# Designing a minibinder against a phage tail assembly protein

The target is a phage tail assembly protein from Sphingomonadaceae, or possibly one domain of it: MSKIDEIPDELVITLRKPVEHGGETYTELKLKEPTAGQLLEIDKHDGRAADVFSVSLIAGIPKGAIEKIGARDLIKGARYIASFLAEDPPTGVAS

The starting binder has 81 residues: MSLRELARWYLRKVLRWARKNIFVAFIYFEQFLEKVKEYGDEDDEDDLEEVIEIIERFSRYPSRETIREMIRELRRIIRRR

Structure prediction before any mutation:
């Protein structure tokens, strides 16, 4: 089995521009594979709102802070989280 | 399994995710690129070039418009002779 497509257990994104929110300064996003319960919550949202919500939920950072991060950082986080939502094709499809 | 059959499977996934999460739809389309590389032949080179171009466009500027391009390309591959 190839490790090329293996999703890392954790992704740390150093924010291009630190953000301040609620008296806290945020410099990075630490993201892990969502739990099943977190997936249920993410599934309640669509579009860009889902991107912001999912990054906030998985990083454990207030939504108001995530709304201030740069778009490139949001996209990296959203893409990592999305990687856990895609299935592999069934073996018969690939062979 | 043929590239056409793979395109049908990936089209269903891209369609499912197109409105809900464009990054999931994109991941499926990236997976399809790998299948074109693995199972395509010389007759599929134009498909490979177009799939790569669409992926590069999405990577530069994620958008629903580019997801529609993915859908159109998958449908084109399914319908070709």
């Amino acid at each position: 089995m190839s490790k090329i497509d293996e999703i890392p257990d954790e992704l740390v994104i150093t924010l291009r521009k630190p953000v301040e929110h609620g008296g806290e300064t945020y410099t990075e996003l630490k993201l892990k594979e969502p739990t099943a319960g977190q997936l249920l919550e993410i599934d309640k949202h669509d579009g860009r709102a889902a991107d912001v919500f999912s990054v906030s939920l998985i990083a454990g950072i207030p939504k108001g802070a995530i709304e201030k991060i740069g778009a490139r950082d949001l996209i990296k986080g959203a893409r990592y989280i999305a990687s856990f939502l895609a299935e592999d094709p069934p073996t018969g499809v690939a062979s | 399994m043929s590239l056409r059959e793979l395109a049908r499977w990936y089209l269903r996934k891209v369609l499912r995710w197109a409105r809900k999460n464009i990054f999931v739809a994109f991941i499926y389309f990236e997976q399809f690129l790998e299948k074109v590389k693995e199972y395509g032949d010389e007759d599929d080179e134009d498909d490979l070039e177009e799939v790569i171009e669409i992926i590069e466009r999405f990577s530069r500027y994620p958008s629903r418009e580019t997801i529609r391009e993915m859908i159109r390309e998958l449908r084109r591959i399914i319908r070709r002779r």

At the outset, binder helix 2 lies along the target's helical stretch from I75 to L85, while helix 1 reaches the target loop that follows and the region around target D43. All structures here are models, so every effect on binding is a prediction rather than a measurement. Each candidate is made from the best design so far, called the reference, and compared with it. Substitutions are always in the binder.

1. What happens when F23Y and Y28G are made together in helix 2? F23 rests on target I75, A78 and R79, while Y28 contacts target A86 and E87 and hydrogen-bonds to the E87 backbone. Predicted affinity is much lower, and no reliable bound structure emerges. Glycine removes a ring and tends to loosen helices, a plausible cause, though the substitutions are not separated.

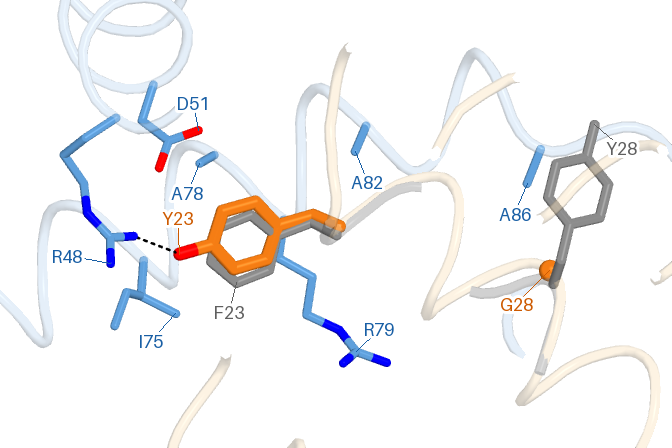
F23Y and Y28G near target I75, A78, R79 and A86, with old side chains gray, new ones orange and target residues blue. Dashes in these pictures mark polar contacts in a single prediction; the text follows the consensus of the predictions, so the two can differ.

2. How does V24I fare, given that V24 in helix 2 sits against target A82 and L85? It is predicted to weaken binding, and the binder's placement becomes uncertain. The fit may be too snug for one more carbon.

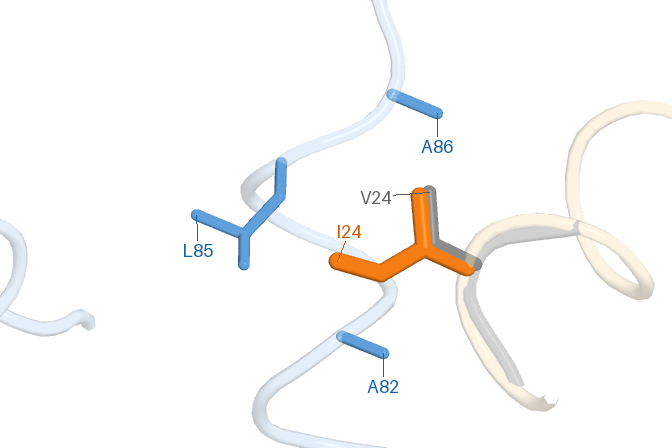
V24I beside target A82, L85 and A86.

3. K13 in helix 1 forms a salt bridge with target E87, and E30 in helix 2 forms one with target R79. What do K13S and E30K do? Predicted affinity is about the same, and the reference stays. Neither new residue holds a steady contact, and binder F26 leaves target R79. However, binder L6 meets target P89 and binder S59 gains a backbone hydrogen bond with R79, which may compensate.

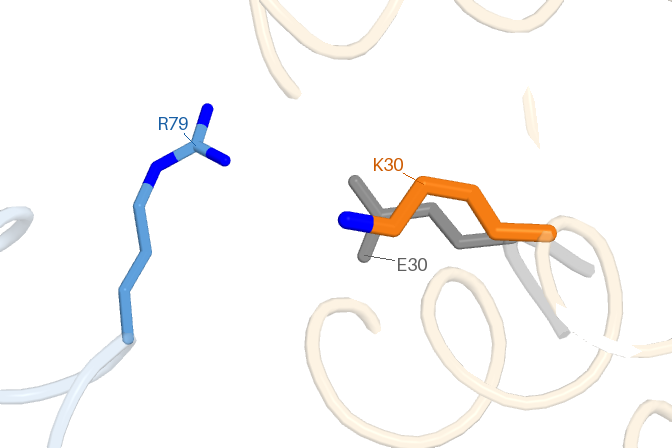
E30K beside target R79.

4. What follows from V24Y, at the valine touching target A82 and L85? The calculation strongly disfavors it and finds no dependable binding arrangement. A ring probably cannot fit where these helices approach so closely.

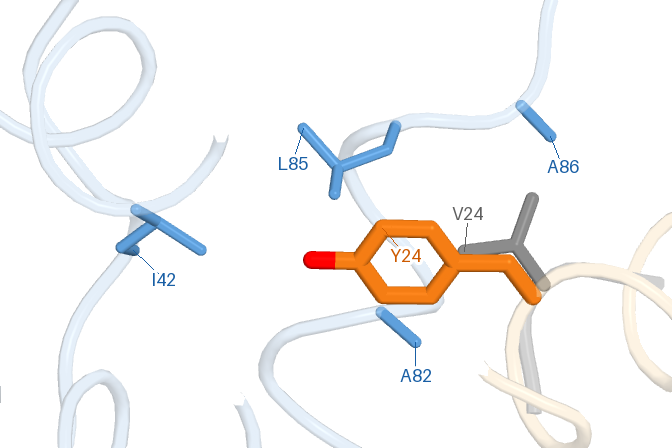
V24Y with target I42, A82, L85 and A86.

5. How do S2T, F23Y and Q31W perform together? S2, in the opening loop, has no steady target contact; F23 lies on target I75, A78 and R79; and Q31 in helix 2 grazes target A86 through P89. The modelled interaction gets stronger, and this becomes the reference. Y23 hydrogen-bonds to target D51 and contacts A78, R79 and A82, while W31 spreads over target K3, A86, E87 and P89. T2 stays clear of the target, and binder K20 loses its links to target H45, D46 and G47. The added hydroxyl and broad ring could both help, but neither is isolated.

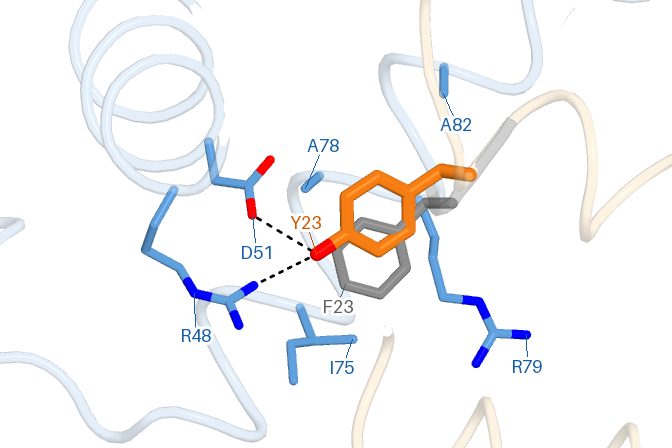
F23Y among target R48, D51, I75, A78, R79 and A82.

6. What is the effect of Y10R, E34D and P62A? Y10 in helix 1 brushes target P89, E34 in helix 2 pairs with target K3, and loop residue P62 rests on target I75. The combination is predicted to weaken binding sharply, leaving no trustworthy model of the complex. Losing the tyrosine ring or the proline's rigidity could matter, but the cause is unresolved.

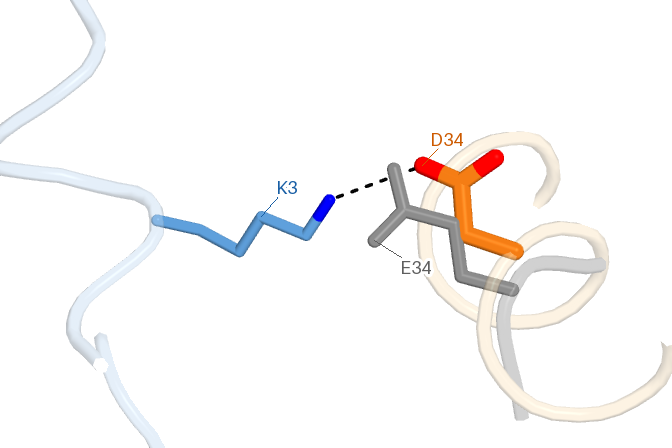
E34D beside target K3.

7. In the reference, I27 of helix 2 lies against target S83. What does I27D do? Predicted affinity is far lower, with no well-defined pose. Aspartate probably pays heavily for burying its charge in the middle of the interface.

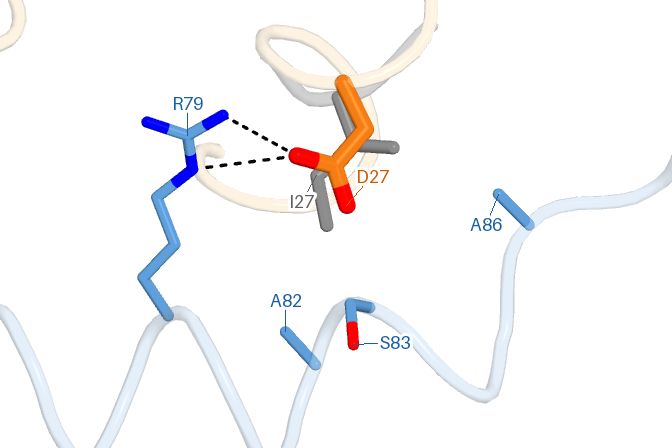
I27D with target R79, A82, S83 and A86.

8. What about E34D alone, shortening the acid that pairs with target K3? The modelled interaction is essentially unchanged, so the reference keeps E34. D34 retains the salt bridge and also packs against K3. Either acid seems to reach, which points toward Y10R, P62A or a combined effect in candidate 6.

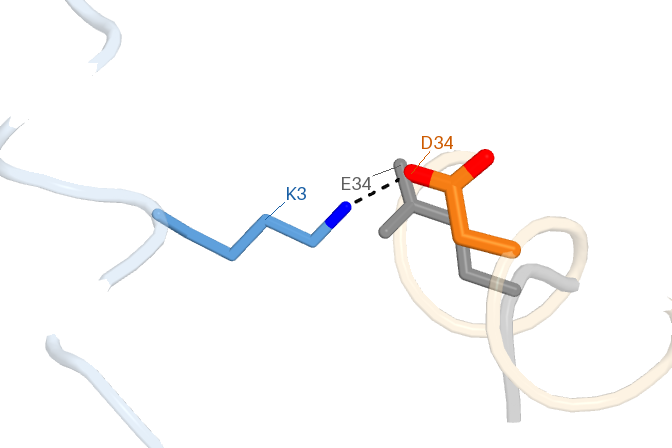
E34D near target K3.

9. How does V24M, a flexible side chain, compare with valine against target A82 and L85? It is strongly disfavored by the calculation, and the binder has no convincing placement. All three larger replacements fare poorly, suggesting that space is the limit.

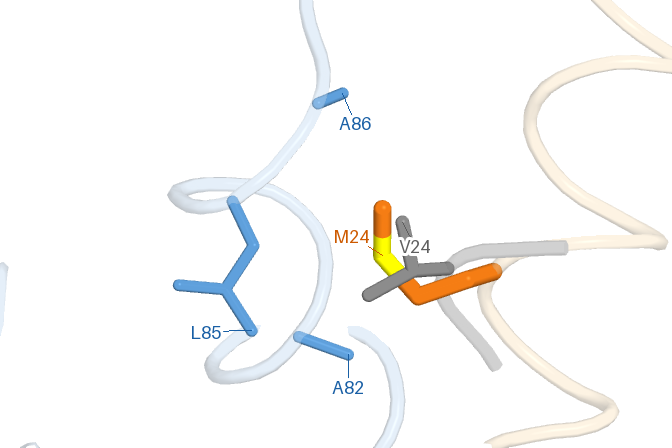
V24M beside target A82, L85 and A86.

10. What happens when E34Y replaces the glutamate paired with target K3? Predicted affinity is lower. Y34 only skims K3, although binder W31 gains contact with target D88. Since aspartate is tolerated, the missing negative charge is the likely cost.

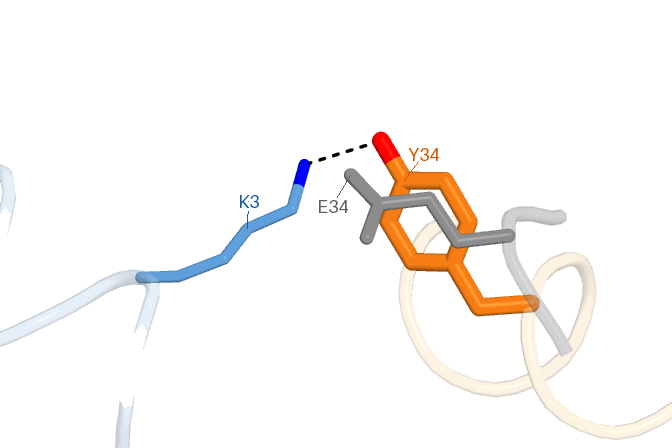
E34Y beside target K3.

11. I67 sits in helix 4 and has no steady target contact. What comes of I67V? It is predicted to strengthen binding and joins the reference. V67 makes no steady contact either, so the interface does not explain the gain; a change in the binder's internal packing is one possibility.

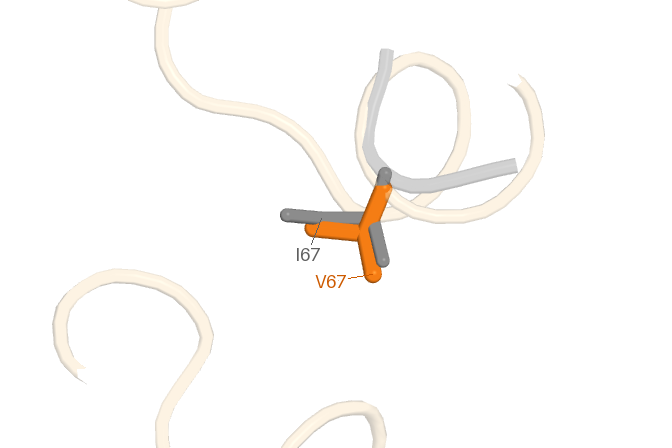
I67V, with no target residue close enough to be drawn.

12. How do N21K, Y23N and Y61F fare? Loop residues N21 and Y61 lightly touch target A82 and L85, and target R48, respectively, while Y23 bonds to target D51 and covers A78 and R79. The modelled interaction gets weaker. K21 pairs with target D43 and touches L85, and F61 has no steady contact. N23 keeps the D51 hydrogen bond but packs only on R79. Despite new helix 1 contacts, binder R16 loses its bridge to target E87, and W31 leaves E87 and P89. Losing the ring at 23 may contribute, though it is not tested alone.

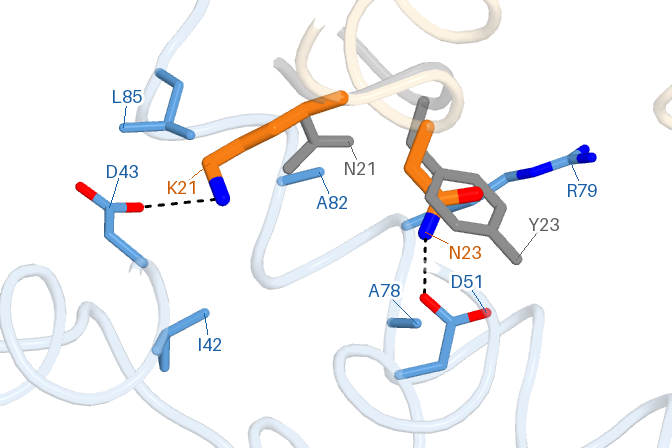
Y23N and N21K with target D43, D51, A78, R79, A82 and L85.

13. What does E30Q do to the design, given the salt bridge from E30 to target R79? Predicted affinity is much lower. Q30 still hydrogen-bonds to R79, but without charge attraction. That cannot be the whole explanation, because E30K with K13S leaves the prediction level in an earlier reference. The bridge's value may depend on its surroundings.

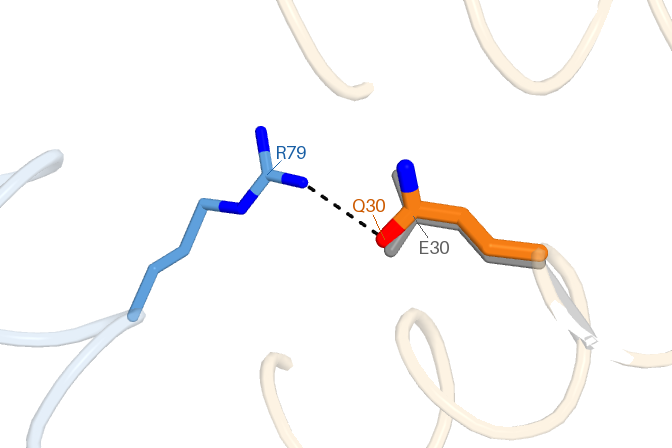
E30Q beside target R79.

14. W31 covers target K3, A86, E87 and P89. How does W31Y compare? The calculation disfavors it by a wide margin. Y31 keeps only K3 and A86, and binder R16 loses target E87, although binder Y10 and Y28 gain contacts with P89 and E87, respectively. Tryptophan's larger double ring probably spans this patch better.

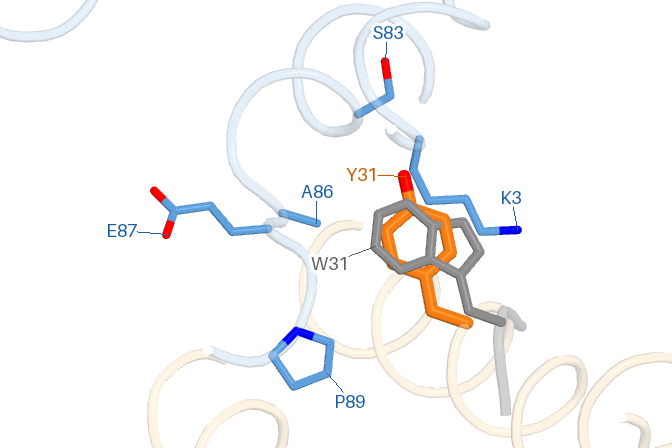
W31Y with target K3, S83, A86, E87 and P89.

15. What results from Y23R, where tyrosine bonds to target D51 and lies over A78 and R79? It is predicted to weaken binding greatly. R23 forms a salt bridge with D51 and touches target I75, but sits near the positive target R48. Binder R16 and W31 lose contacts with the target loop, while binder L6 and Y10 gain target P89 and binder R64 pairs with target D46. Repulsion and lost ring packing probably outweigh the gains.

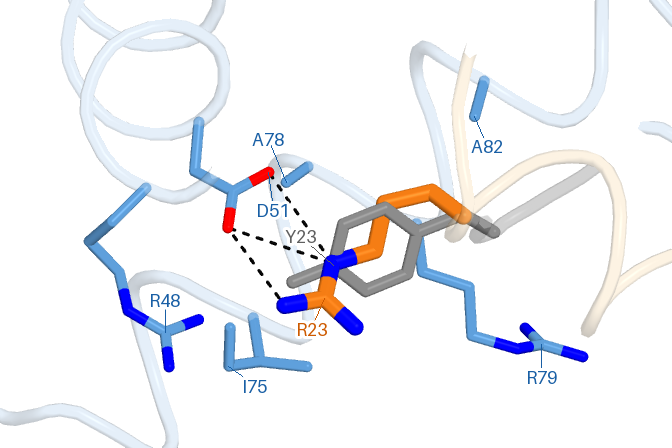
Y23R among target R48, D51, I75, A78, R79 and A82.

16. How do R8E and I27V perform? R8 in helix 1 has no steady target contact, and I27 rests on target S83. The pair is favored by the calculation and carried forward. V27 touches both target R79 and S83, while E8 makes no steady contact. Binder M1 gains target P90, and W31 loses target E87. A smaller nonpolar residue may let the helix settle closer, but the charge reversal could also contribute.

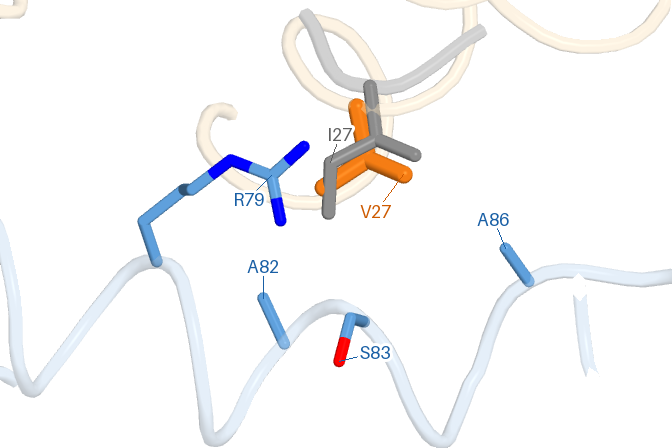
I27V with target R79, A82, S83 and A86.

17. What follows from I22S, Y23F and W31E, all in helix 2? I22 has no steady target contact; Y23 bonds to target D51 and packs on I75, A78 and R79; and W31 covers target K3, A86 and P89. The modelled interaction gets far weaker, and no pose is credible. Removing the hydroxyl and the large ring undoes likely anchors, though the blame cannot be divided.

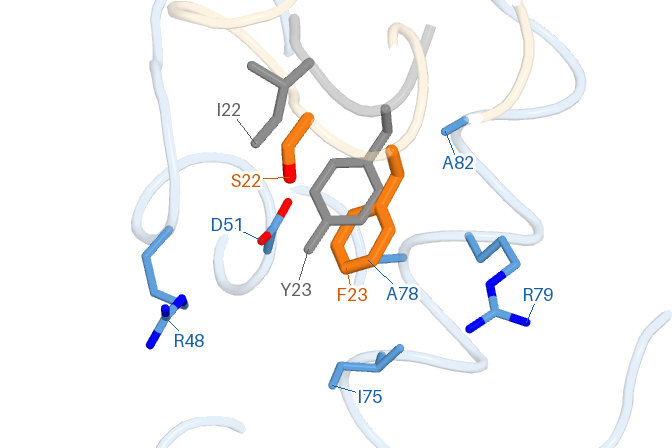
Y23F and I22S with target R48, D51, I75, A78, R79 and A82.

18. K35 in helix 2 has no steady target contact. What does K35D do? Predicted affinity is higher, and the substitution is kept. D35 joins binder E34 in pairing with target K3, and binder Y10 gains target P89. Turning a positive charge negative beside a target lysine probably replaces repulsion with attraction.

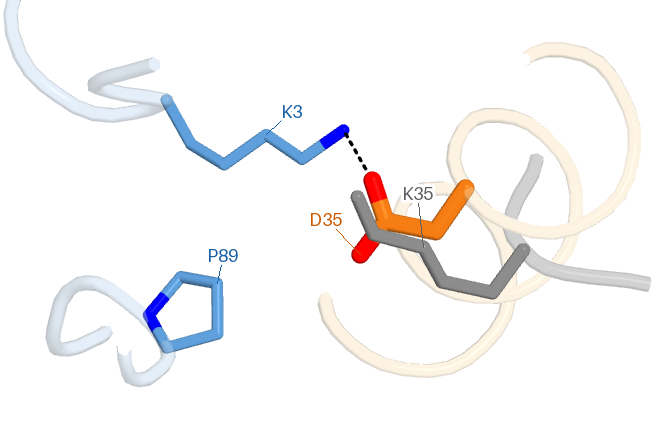
K35D near target K3 and P89.

19. How do W31Q and D35Y fare, when W31 covers target K3, A86 and P89 and D35 pairs with K3? They are predicted to weaken binding severely. Q31 just grazes target A86 and E87, while Y35 lies on target P89 and V93. Binder K20 gains links to target D43, D46 and G47, but binder W17 leaves target L85, Y23 loses its bond to target D51, and E34 loses K3. The binder seems to shift once its hold on K3 is gone, although neither substitution is isolated.

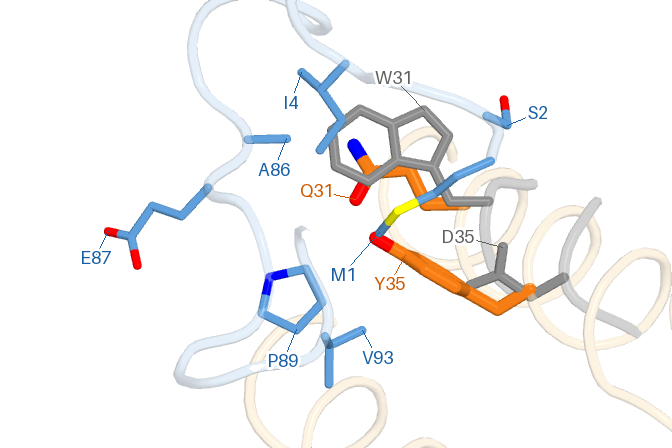
W31Q and D35Y with target M1, I4, A86, E87, P89 and V93.

The best design is candidate 18, which carries S2T, R8E, F23Y, I27V, Q31W, K35D and I67V. Its predicted affinity is far higher than that of the starting binder, and its interface is modelled with confidence.

Its sequence is: MTLRELAEWYLRKVLRWARKNIYVAFVYFEWFLEDVKEYGDEDDEDDLEEVIEIIERFSRYPSRETVREMIRELRRIIRRR

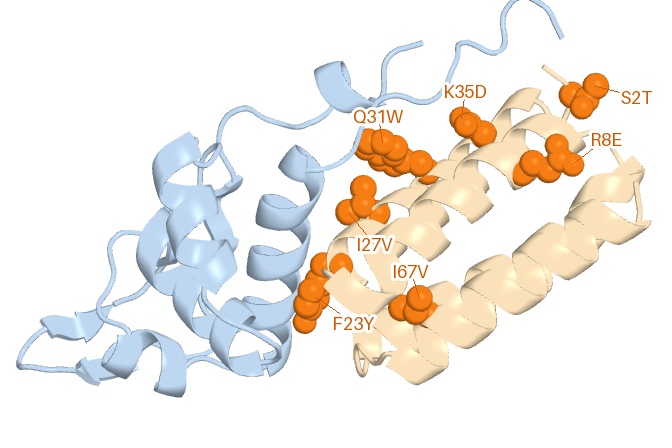
The final complex, with the target pale blue, the binder pale orange and side chains that differ from the start shown as orange spheres.

The predictions favor a binder whose helix 2 carries the interface, with compact nonpolar residues at the center and aromatic rings on either side. Valine suits position 24 against target A82 and L85, and valine or isoleucine suits position 27 near target S83. Tyrosine at 23 combines packing on the target helix with a hydrogen bond to target D51, while tryptophan at 31 spans target K3, A86 and P89. Binder Y28 and W9 also contact the target loop, though neither is tested alone.

Around this core, the calculation favors acids at 34 and 35 facing target K3 and, depending on context, glutamate at 30 facing target R79. It argues against enlarging position 24, placing an acid at 27, putting arginine at 23 near target R48, shrinking the ring at 31 or giving up the acids that pair with target K3.